Engineer: The target is the Bro-N domain-containing protein from Campylobacterales, and the binder is a nanobody of 116 residues, numbered straight along its chain.
Target sequence: MEEITLFDVNAQENVFELSSYQNGSKYWLASELAKMLEYENYKTFSKNIGKAISVCASLSIDVSDHFRPLTNSSGDYKLDRFACFLIVMNSDIKKPNVAKAQVYFAALADTIAEIRAEQIERIEIRQEVSEKINSLNSVAKNHGVDNYANFSNAGYMGMYNMGLDQLKEIKGVEKKATLFDYMGKRELAANLFRLSETEANVQNNHIFGQKNLENTAKEVGRRVRNIMIENDGIKPELLARQKHIKDVKKEIKSIEKDYKKRDKISKN
Starting nanobody sequence: EVKLVESGGGLVQPGGSLRLSCAASGSISSFLIVGWYRQTPGKQRDLVADITRRGFTLYGDSVKGRFTISRDNTKNTVYLQMNSLKPEDTAVYYCYGLDFDDDDYWGQGTQVTVSS

The predicted pose of the binder on its target:
Amino acid sequence: MEEITLFDVNAQENVFELSSYQNGSKYWLASELAKMLEYENYKTFSKNIGKAISVCASLSIDVSDHFRPLTNSSGDYKLDRFACFLIVMNSDIKKPNVAKAQVYFAALADTIAEIRAEQIERIEIRQEVSEKINSLNSVAKNHGVDNYANFSNAGYMGMYNMGLDQLKEIKGVEKKATLFDYMGKRELAANLFRLSETEANVQNNHIFGQKNLENTAKEVGRRVRNIMIENDGIKPELLARQKHIKDVKKEIKSIEKDYKKRDKISKN
Amino acid sequence: EVKLVESGGGLVQPGGSLRLSCAASGSISSFLIVGWYRQTPGKQRDLVADITRRGFTLYGDSVKGRFTISRDNTKNTVYLQMNSLKPEDTAVYYCYGLDFDDDDYWGQGTQVTVSS
Repeated sequence: MEEITLFDVNAQENVFELSSYQNGSKYWLASELAKMLEYENYKTFSKNIGKAISVCASLSIDVSDHFRPLTNSSGDYKLDRFACFLIVMNSDIKKPNVAKAQVYFAALADTIAEIRAEQIERIEIRQEVSEKINSLNSVAKNHGVDNYANFSNAGYMGMYNMGLDQLKEIKGVEKKATLFDYMGKRELAANLFRLSETEANVQNNHIFGQKNLENTAKEVGRRVRNIMIENDGIKPELLARQKHIKDVKKEIKSIEKDYKKRDKISKN
Repeated sequence: EVKLVESGGGLVQPGGSLRLSCAASGSISSFLIVGWYRQTPGKQRDLVADITRRGFTLYGDSVKGRFTISRDNTKNTVYLQMNSLKPEDTAVYYCYGLDFDDDDYWGQGTQVTVSS
């Protein structure tokens, strides 16, 4: 008979909503949200806050609108509803109250899209892929690359058993589009690993010269391919394309606007 | 203007206990957060403990498990129970309040000295 629930979409008076503070606008304390989500260690919970802030940066959303640090150096925050949403989506789903909170926030959204934690993770990994590509190209430059496109394509030949142009055709993606923007979480993670391992291999084994760089990228890609087929039973080129990252970002920005509107104190 | 006044500091031997009190001239219910900070010479003020209006607590890593913060709204007072004191706990302890308008309030400080 536990029936004051934290995140009941069917109740007007759940514990989360009753735990808000009002001073010009509605907000929650991060330390209190951590307890609601069953985090015993606030330091562990604050890592989820950091992830949520990083999502705002990727979306060009002003962090200061949503995450207001307390001036007391405690590491606590005043959070609006959108900040709470992003933190919950970056929290450990194994905790029952996190799972309930994710359902609650999705039900509150005024958009047709169901934003799941996997879509937030896609945005985060996509950013890491971009950073790794830049890092790998810098390493390749120092190791004698003279054709970056052929070097990049060698990685695709290894992992997907085809070049990038053919892969885009099979995925139904336009030739001028960036394929990473259509990859799901698992496919992005596999490519991040491939790029990271190629970089490490080039550095640690002192690989120099265009042909040797291409051979290394292809070999690393092939090893990643073999692991994926053995573990998952499906070829990487057959993984389904996903919604474009920019459309996911747009849906999240729409949720931000809806939450601000819901919690805005009327002034006239 | 609300004022915070600490009491209960003093000299104590290692392993001993002290209880600090902070009396507010106004209602402590007007604060979003009340708590305790400490400062040793040449260092920045460090969070010891704070407690939210709803009773949720945060503790600094070095005092967790040894110190307990509490508040009594009817007595308009915040308490810090300090057990198992160590020489490194020697500092000036400041009562702190953060109101709903984000204004900081600091007490004058009370010295705690842990020495043989």
Where does the nanobody sit?

Analyst: On a surface built from helices, strands and loops. CDR2 faces the target's helical residues Glu32 and Lys35, and its Arg54 also reaches Ser19 and Tyr21. Leu32 in CDR1 packs against the target's Tyr21 and Leu29. CDR3 covers the target's Tyr21, Asn23, Leu70 and Asn72, with Asp102 forming a salt bridge to Lys78. The structures and every binding effect we discuss are computed estimates, and only experiments could confirm them.

Engineer: Start with F56Y. Phe56 is in CDR2 and packs against the target's Glu32 and Lys35. Stronger binder, weaker binder, or no change?

Analyst: Stronger binder, by prediction, so F56Y becomes the running best. Tyr56 packs on the same two residues, so the listed contacts don't explain the gain. One inference is that a tyrosine, aromatic but more polar than phenylalanine, suits these charged neighbors better.

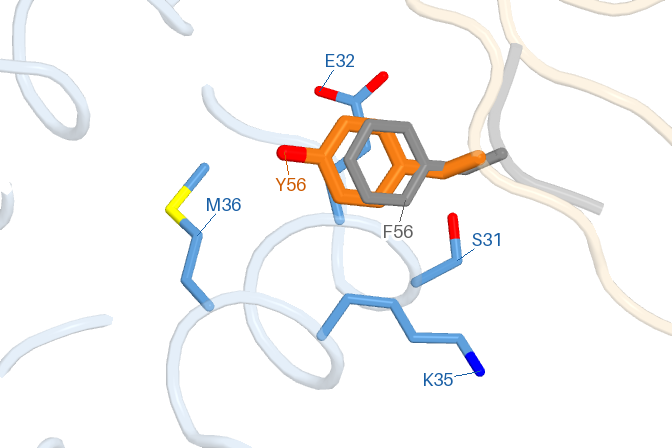
F56Y in close-up, with the old side chain in gray, the new one in orange and target residues, including Glu32 and Lys35, in blue. Only one of the repeated predictions is pictured each time, with dashes for its possible hydrogen bonds; the text counts only contacts that most of the models share.

Engineer: Next, L32R + D102N. Leu32 in CDR1 packs on the target's Tyr21 and Leu29, while Asp102 in CDR3 pairs with Lys78. What's the verdict?

Analyst: Detrimental, and the predicted loss is large. The running best stays as it is. The model gives no reliable placement for this pair, so there are no new contacts to read. Arginine puts a charge where a greasy side chain sat, and asparagine gives up the charge that paired with Lys78. Either could plausibly hurt, but the design can't separate them.

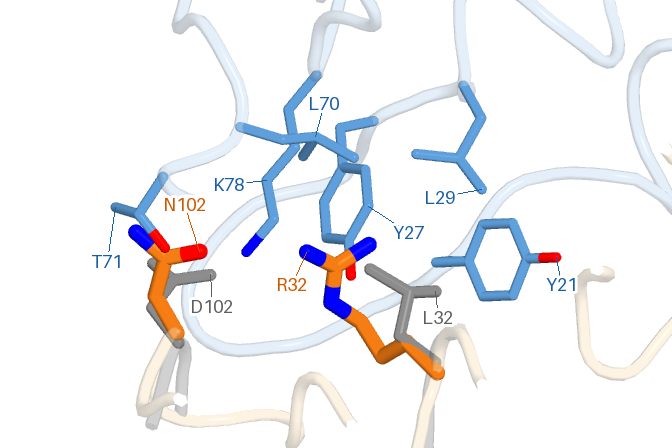
L32R + D102N laid onto the earlier design's pose, near target residues Tyr21, Leu29 and Lys78.

Engineer: What about I33Y? Ile33 is also in CDR1 and only grazes the target's Leu70, Asn72 and Asp76. Does the replacement disrupt the association?

Analyst: Yes, the predicted association is badly disrupted, and the running best keeps Ile33. Again there is no trustworthy pose. Tyrosine is much larger than isoleucine, so crowding is a possible cause, but no contacts are available to support it.

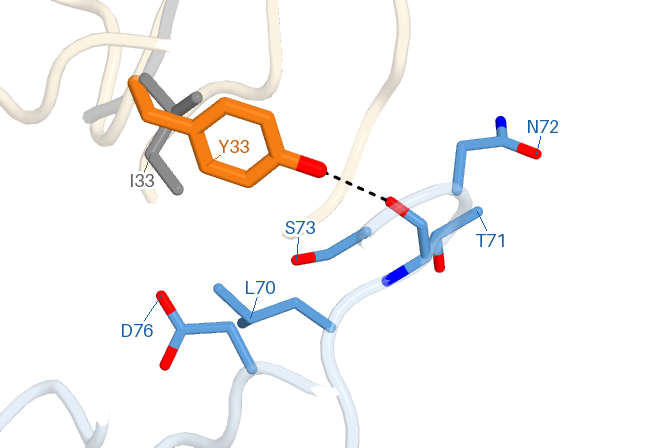
I33Y in close-up, with target residues Leu70, Asn72 and Asp76 among those drawn.

Engineer: Y96F removes a single hydroxyl in CDR3. Tyr96 packs on the target's Asn72. Which bin?

Analyst: No change, as far as the prediction can tell, and the running best is kept. Phe96 still packs on Asn72. The aromatic ring is probably what counts here, since the hydroxyl has no listed contact in this design.

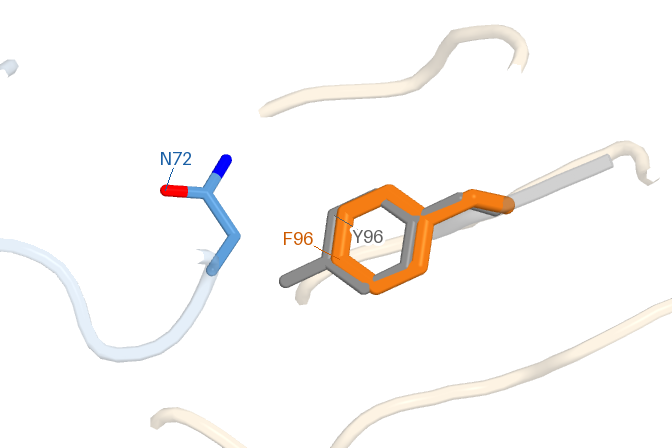
Y96F in close-up beside the target's Asn72.

Engineer: Now two CDR2 replacements together, R54Q + T57Y. Arg54 forms a salt bridge with the target's Glu32, hydrogen-bonds to Tyr21 and to the backbone of Leu18, Ser19 and Ser20, and packs on Ser19, Tyr21 and Glu32. Thr57 only skims Lys35. Verdict?

Analyst: Detrimental, with a large predicted loss, so the running best is unchanged. Gln54 keeps the packing and hydrogen-bonds to Tyr21, Glu32 and the Ser19 backbone, but it can't form the salt bridge. Tyr57 makes no more of Lys35 than threonine did. The contacts don't settle the cause, and the two replacements can't be told apart.

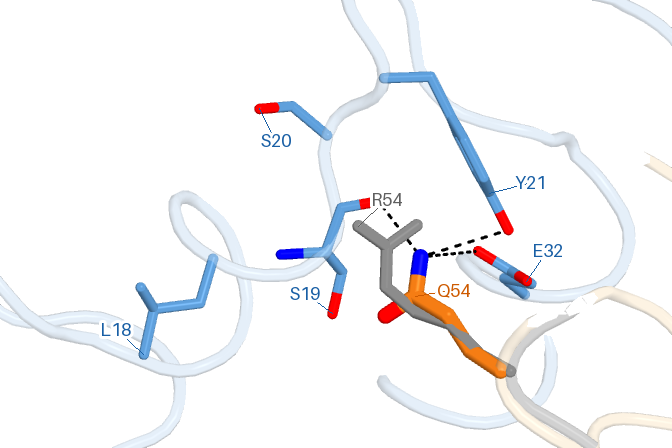
R54Q in close-up, with target residues Ser19, Tyr21 and Glu32 among those drawn.

Engineer: Consider L98V, which trims a CDR3 side chain that packs on the target's Leu70. Does it disrupt the association?

Analyst: Yes, the association is predicted to weaken, and Leu98 stays in the running best. Val98 loses Leu70 and makes only slight contact with Thr71. Nearby, Tyr37 swaps its hydrogen bond to the Asn72 backbone for packing on Asn72. The shorter side chain probably leaves a hydrophobic contact unfilled.

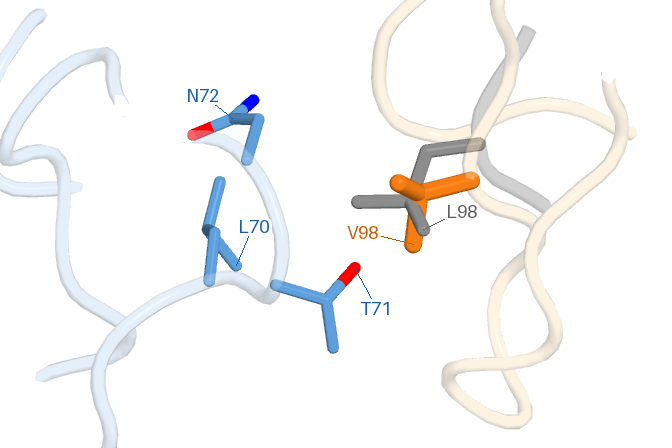
L98V in close-up, with target residues Leu70, Thr71 and Asn72.

Engineer: Back to position 56 with Y56D. Tyr56 packs on the target's Glu32 and Lys35. Stronger, weaker, or no change?

Analyst: Weaker binder, and by a wide predicted margin, so Tyr56 remains. Asp56 loses Lys35 and sits close to Glu32, which carries the same negative charge. That repulsion, along with the lost ring, likely accounts for the drop.

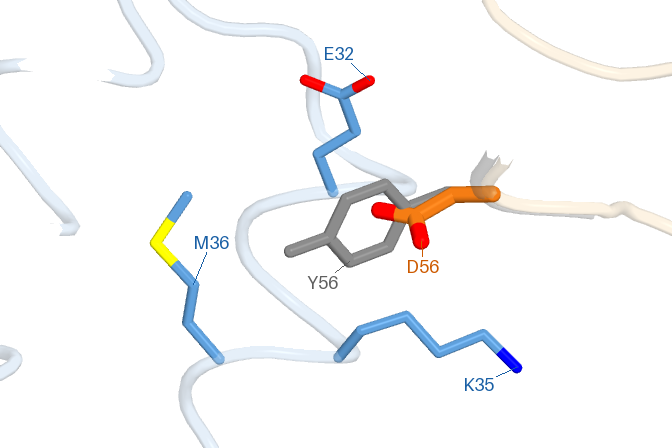
Y56D in close-up, with target residues Glu32 and Lys35 among those drawn.

Engineer: R54G strips the side chain from position 54 altogether, including the salt bridge to the target's Glu32 and the hydrogen bonds around Tyr21. Verdict?

Analyst: Detrimental, again with a large predicted loss, and Arg54 stays in the running best. There is no dependable pose to inspect. Glycine has no side chain to replace any of those contacts, which is the simplest reading.

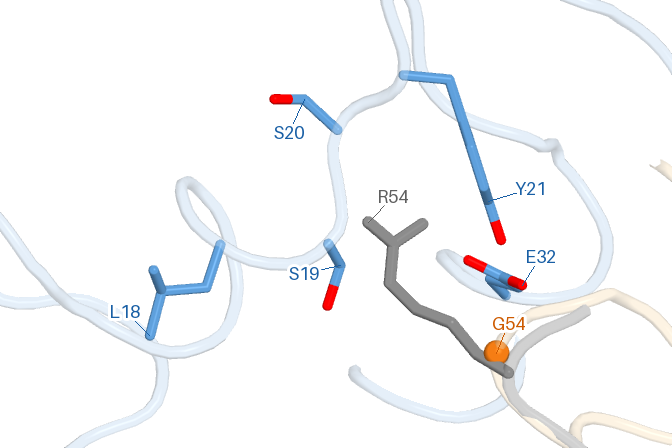
R54G in close-up, with target residues Ser19, Tyr21 and Glu32 among those drawn.

Engineer: F100V is in CDR3. Phe100 packs on the target's Tyr21, and its own backbone hydrogen-bonds to Asn23. Is the association disrupted?

Analyst: Yes, the model predicts weaker association, and the running best holds. Val100 keeps the backbone hydrogen bond but loses Tyr21. The surroundings shift too: Tyr96 no longer packs on Asn72, and Asp101 loses its hydrogen bond to Asn23, while Leu32 gains Tyr27. Loss of the aromatic ring facing Tyr21 is a likely contributor.

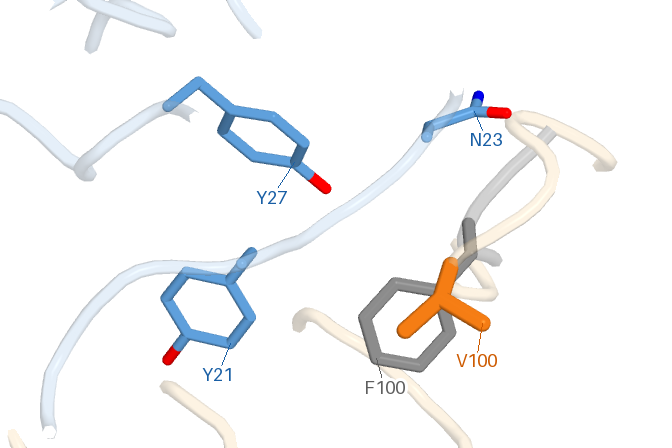
F100V in close-up, with target residues Tyr21, Asn23 and Tyr27.

Engineer: Here is another replacement for Arg54, with its salt bridge to the target's Glu32 and its hydrogen bonds to Tyr21 and nearby backbone: R54H. Which bin?

Analyst: Stronger binder, the prediction says, so R54H joins Tyr56 in the running best. His54 still packs on Ser19, Tyr21 and Glu32 and hydrogen-bonds to Tyr21 and Glu32, though the backbone hydrogen bonds are gone. Arg53 now packs on Tyr21 and Ile33 on Leu29. It seems a full salt bridge isn't essential if a polar side chain still engages both Tyr21 and Glu32.

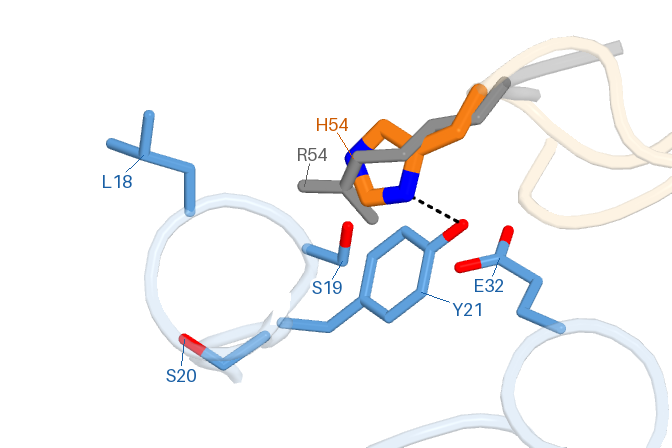
R54H in close-up, with target residues Ser19, Tyr21 and Glu32 among those drawn.

Engineer: Y56L keeps position 56 hydrophobic but removes the ring that packs on the target's Glu32 and Lys35. Verdict?

Analyst: Detrimental, and the predicted loss is large. The running best keeps Tyr56. Leu56 packs on Glu32 and Lys35 and even adds Ser31, so the amount of contact isn't the problem. The lost aromatic character is a better guess. Elsewhere, Leu58 loses Tyr42 and Lys64 loses its hydrogen bond to the Glu40 backbone.

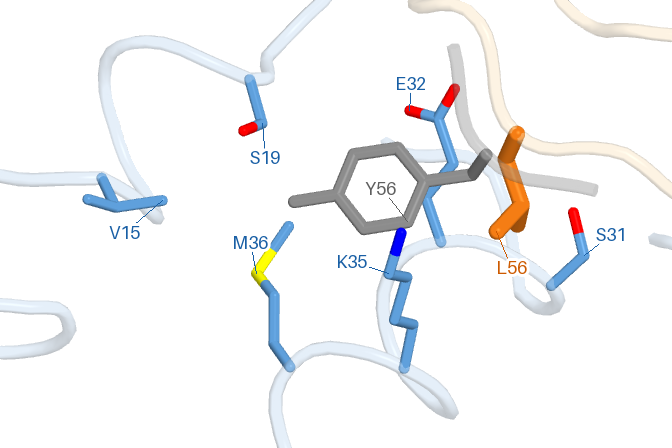
Y56L in close-up, with target residues Ser31, Glu32 and Lys35 among those drawn.

Engineer: Next, R53A + H54N, neighbors in CDR2. Arg53 packs on the target's Tyr21. His54 packs on Ser19, Tyr21 and Glu32 and hydrogen-bonds to the last two. Does the pair disrupt the association?

Analyst: No, the association is predicted to be promoted, and both replacements enter the running best. Ala53 still packs on Tyr21. Asn54 keeps its hydrogen bonds to Tyr21 and Glu32, adds one to the Ser19 backbone, and its own backbone bonds to Tyr21. Those extra hydrogen bonds may help, but the gain belongs to the pair.

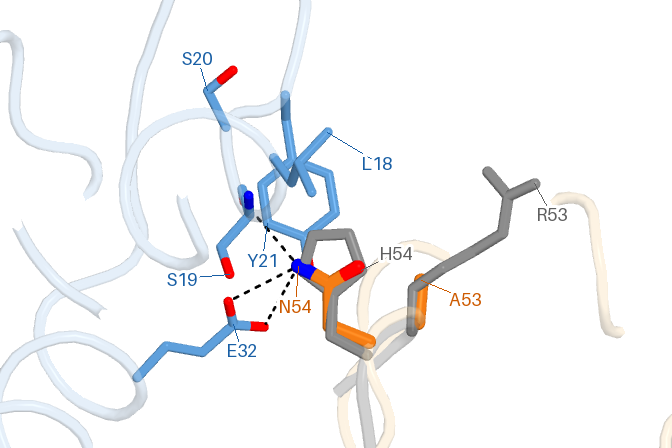
R53A + H54N in close-up, with target residues Ser19, Tyr21 and Glu32 among those drawn.

Engineer: D102Q tests CDR3 alone this time. Asp102 now forms salt bridges with both Arg68 and Lys78 of the target. Which bin?

Analyst: Weaker binder, according to the prediction, so Asp102 stays. Gln102 packs on Leu70 and Thr71 and forms several hydrogen bonds with Thr71, yet these don't make up the difference. An uncharged side chain can't pair with two positive residues, which is the likely reason.

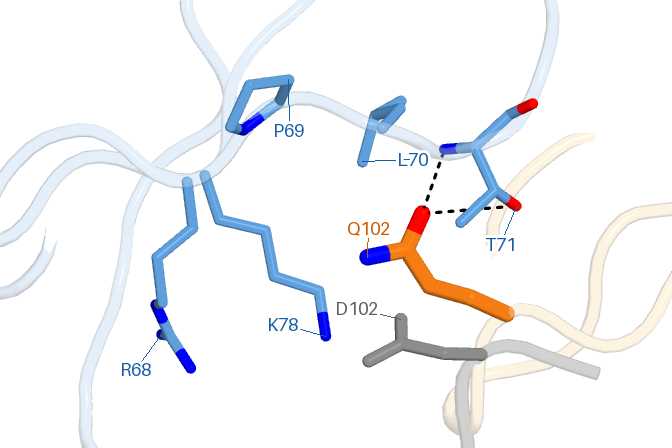
D102Q in close-up, with target residues Arg68, Thr71 and Lys78 among those drawn.

Engineer: Let me revisit I33Y on the current running best, where Ile33 packs on the target's Leu29. Verdict?

Analyst: Detrimental, with a large predicted loss, and Ile33 is retained. This time there is a pose: Tyr33 packs on Leu29, Leu70 and Asp76 and hydrogen-bonds to Asp76. Those added contacts don't explain the loss. The larger side chain may carry a cost that a contact list doesn't show.

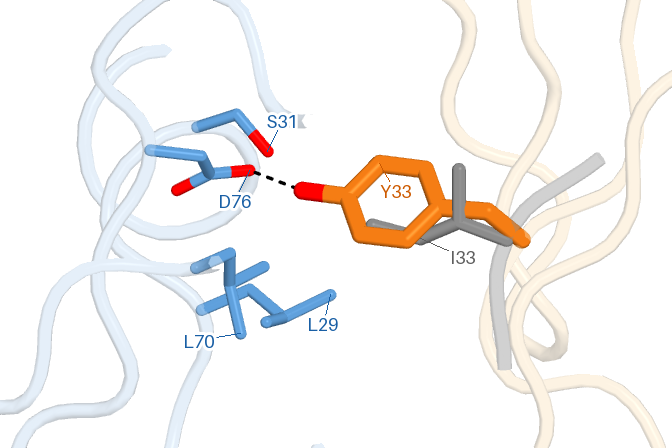
I33Y in close-up on the later design, with target residues Leu29, Leu70 and Asp76 among those drawn.

Engineer: N54A cuts position 54 back. Asn54 hydrogen-bonds to the target's Tyr21, Glu32 and the Ser19 backbone. Does its removal disrupt the association?

Analyst: Yes, the association is predicted to be disrupted, and the running best keeps Asn54. Ala54 makes only faint contact with Tyr21 and Glu32. A small nonpolar side chain can't supply the lost hydrogen bonds, which fits the result.

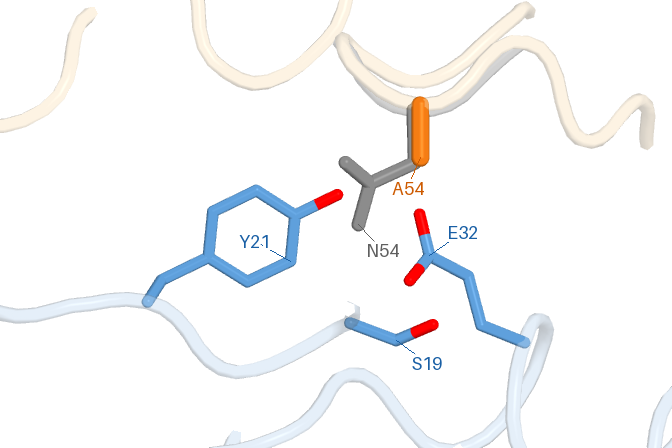
N54A in close-up, with target residues Ser19, Tyr21 and Glu32.

Engineer: And T52S + F100H? Thr52 in CDR2 packs on the target's Leu29 and Glu32 and hydrogen-bonds to Glu32. Phe100 packs on Tyr21, with its backbone bonded to Asn23. Which bin?

Analyst: Weaker binder, by prediction, so the running best stands. Ser52 keeps the hydrogen bond but loses the packing. His100 still packs on Tyr21 and adds hydrogen bonds, from its side chain to Tyr27 and from its backbone to Lys78. The lost methyl group at 52 and the more polar ring at 100 are both candidates, and nothing here separates them.

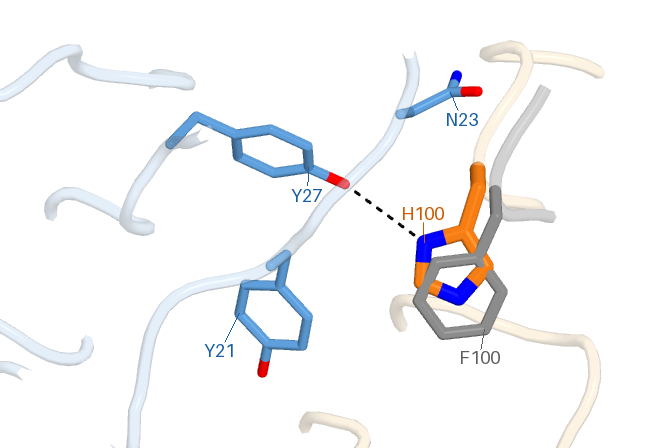
F100H in close-up, with target residues Tyr21, Asn23 and Tyr27.

Engineer: Which design comes out on top?

Analyst: The one carrying R53A + R54N + F56Y relative to the start, predicted to be a far better binder than the starting nanobody.
Best design sequence: EVKLVESGGGLVQPGGSLRLSCAASGSISSFLIVGWYRQTPGKQRDLVADITANGYTLYGDSVKGRFTISRDNTKNTVYLQMNSLKPEDTAVYYCYGLDFDDDDYWGQGTQVTVSS

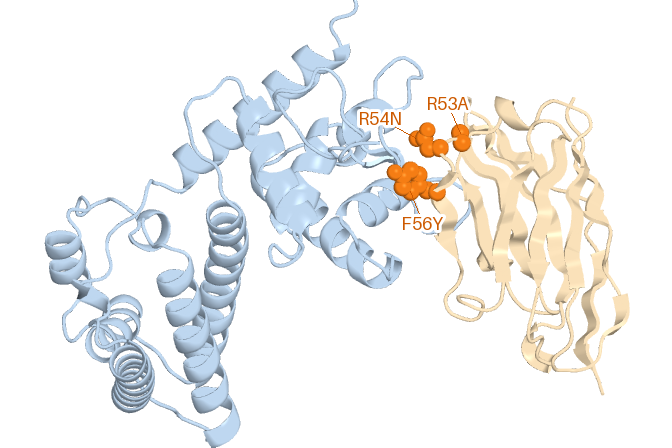
The whole complex, with the target in pale blue, the nanobody in pale orange and the side chains that differ from the start as orange spheres.

Engineer: So what does this target want from a binder?

Analyst: At position 56, the predictions favor an aromatic side chain beside Glu32 and Lys35, with tyrosine ahead of phenylalanine; leucine and especially a negative charge are best avoided. At 54, they favor a compact polar side chain that hydrogen-bonds to Tyr21 and Glu32. Asparagine and histidine do well, while glycine and alanine give that up. Glutamine remains a puzzle, because it was only tried alongside T57Y. Alanine is tolerated at 53, at least next to Asn54.

In CDR3, a negative charge at 102 suits Arg68 and Lys78, and leucine at 98 fills the spot by Leu70 better than valine. An aromatic at 96 is enough to pack on Asn72. Phenylalanine at 100 is favored over valine against Tyr21, but the case against histidine is clouded by T52S. In CDR1, keep isoleucine at 33 and avoid tyrosine. Leucine at 32 packs well on Tyr21 and Leu29, though the evidence against arginine there is tied up with D102N.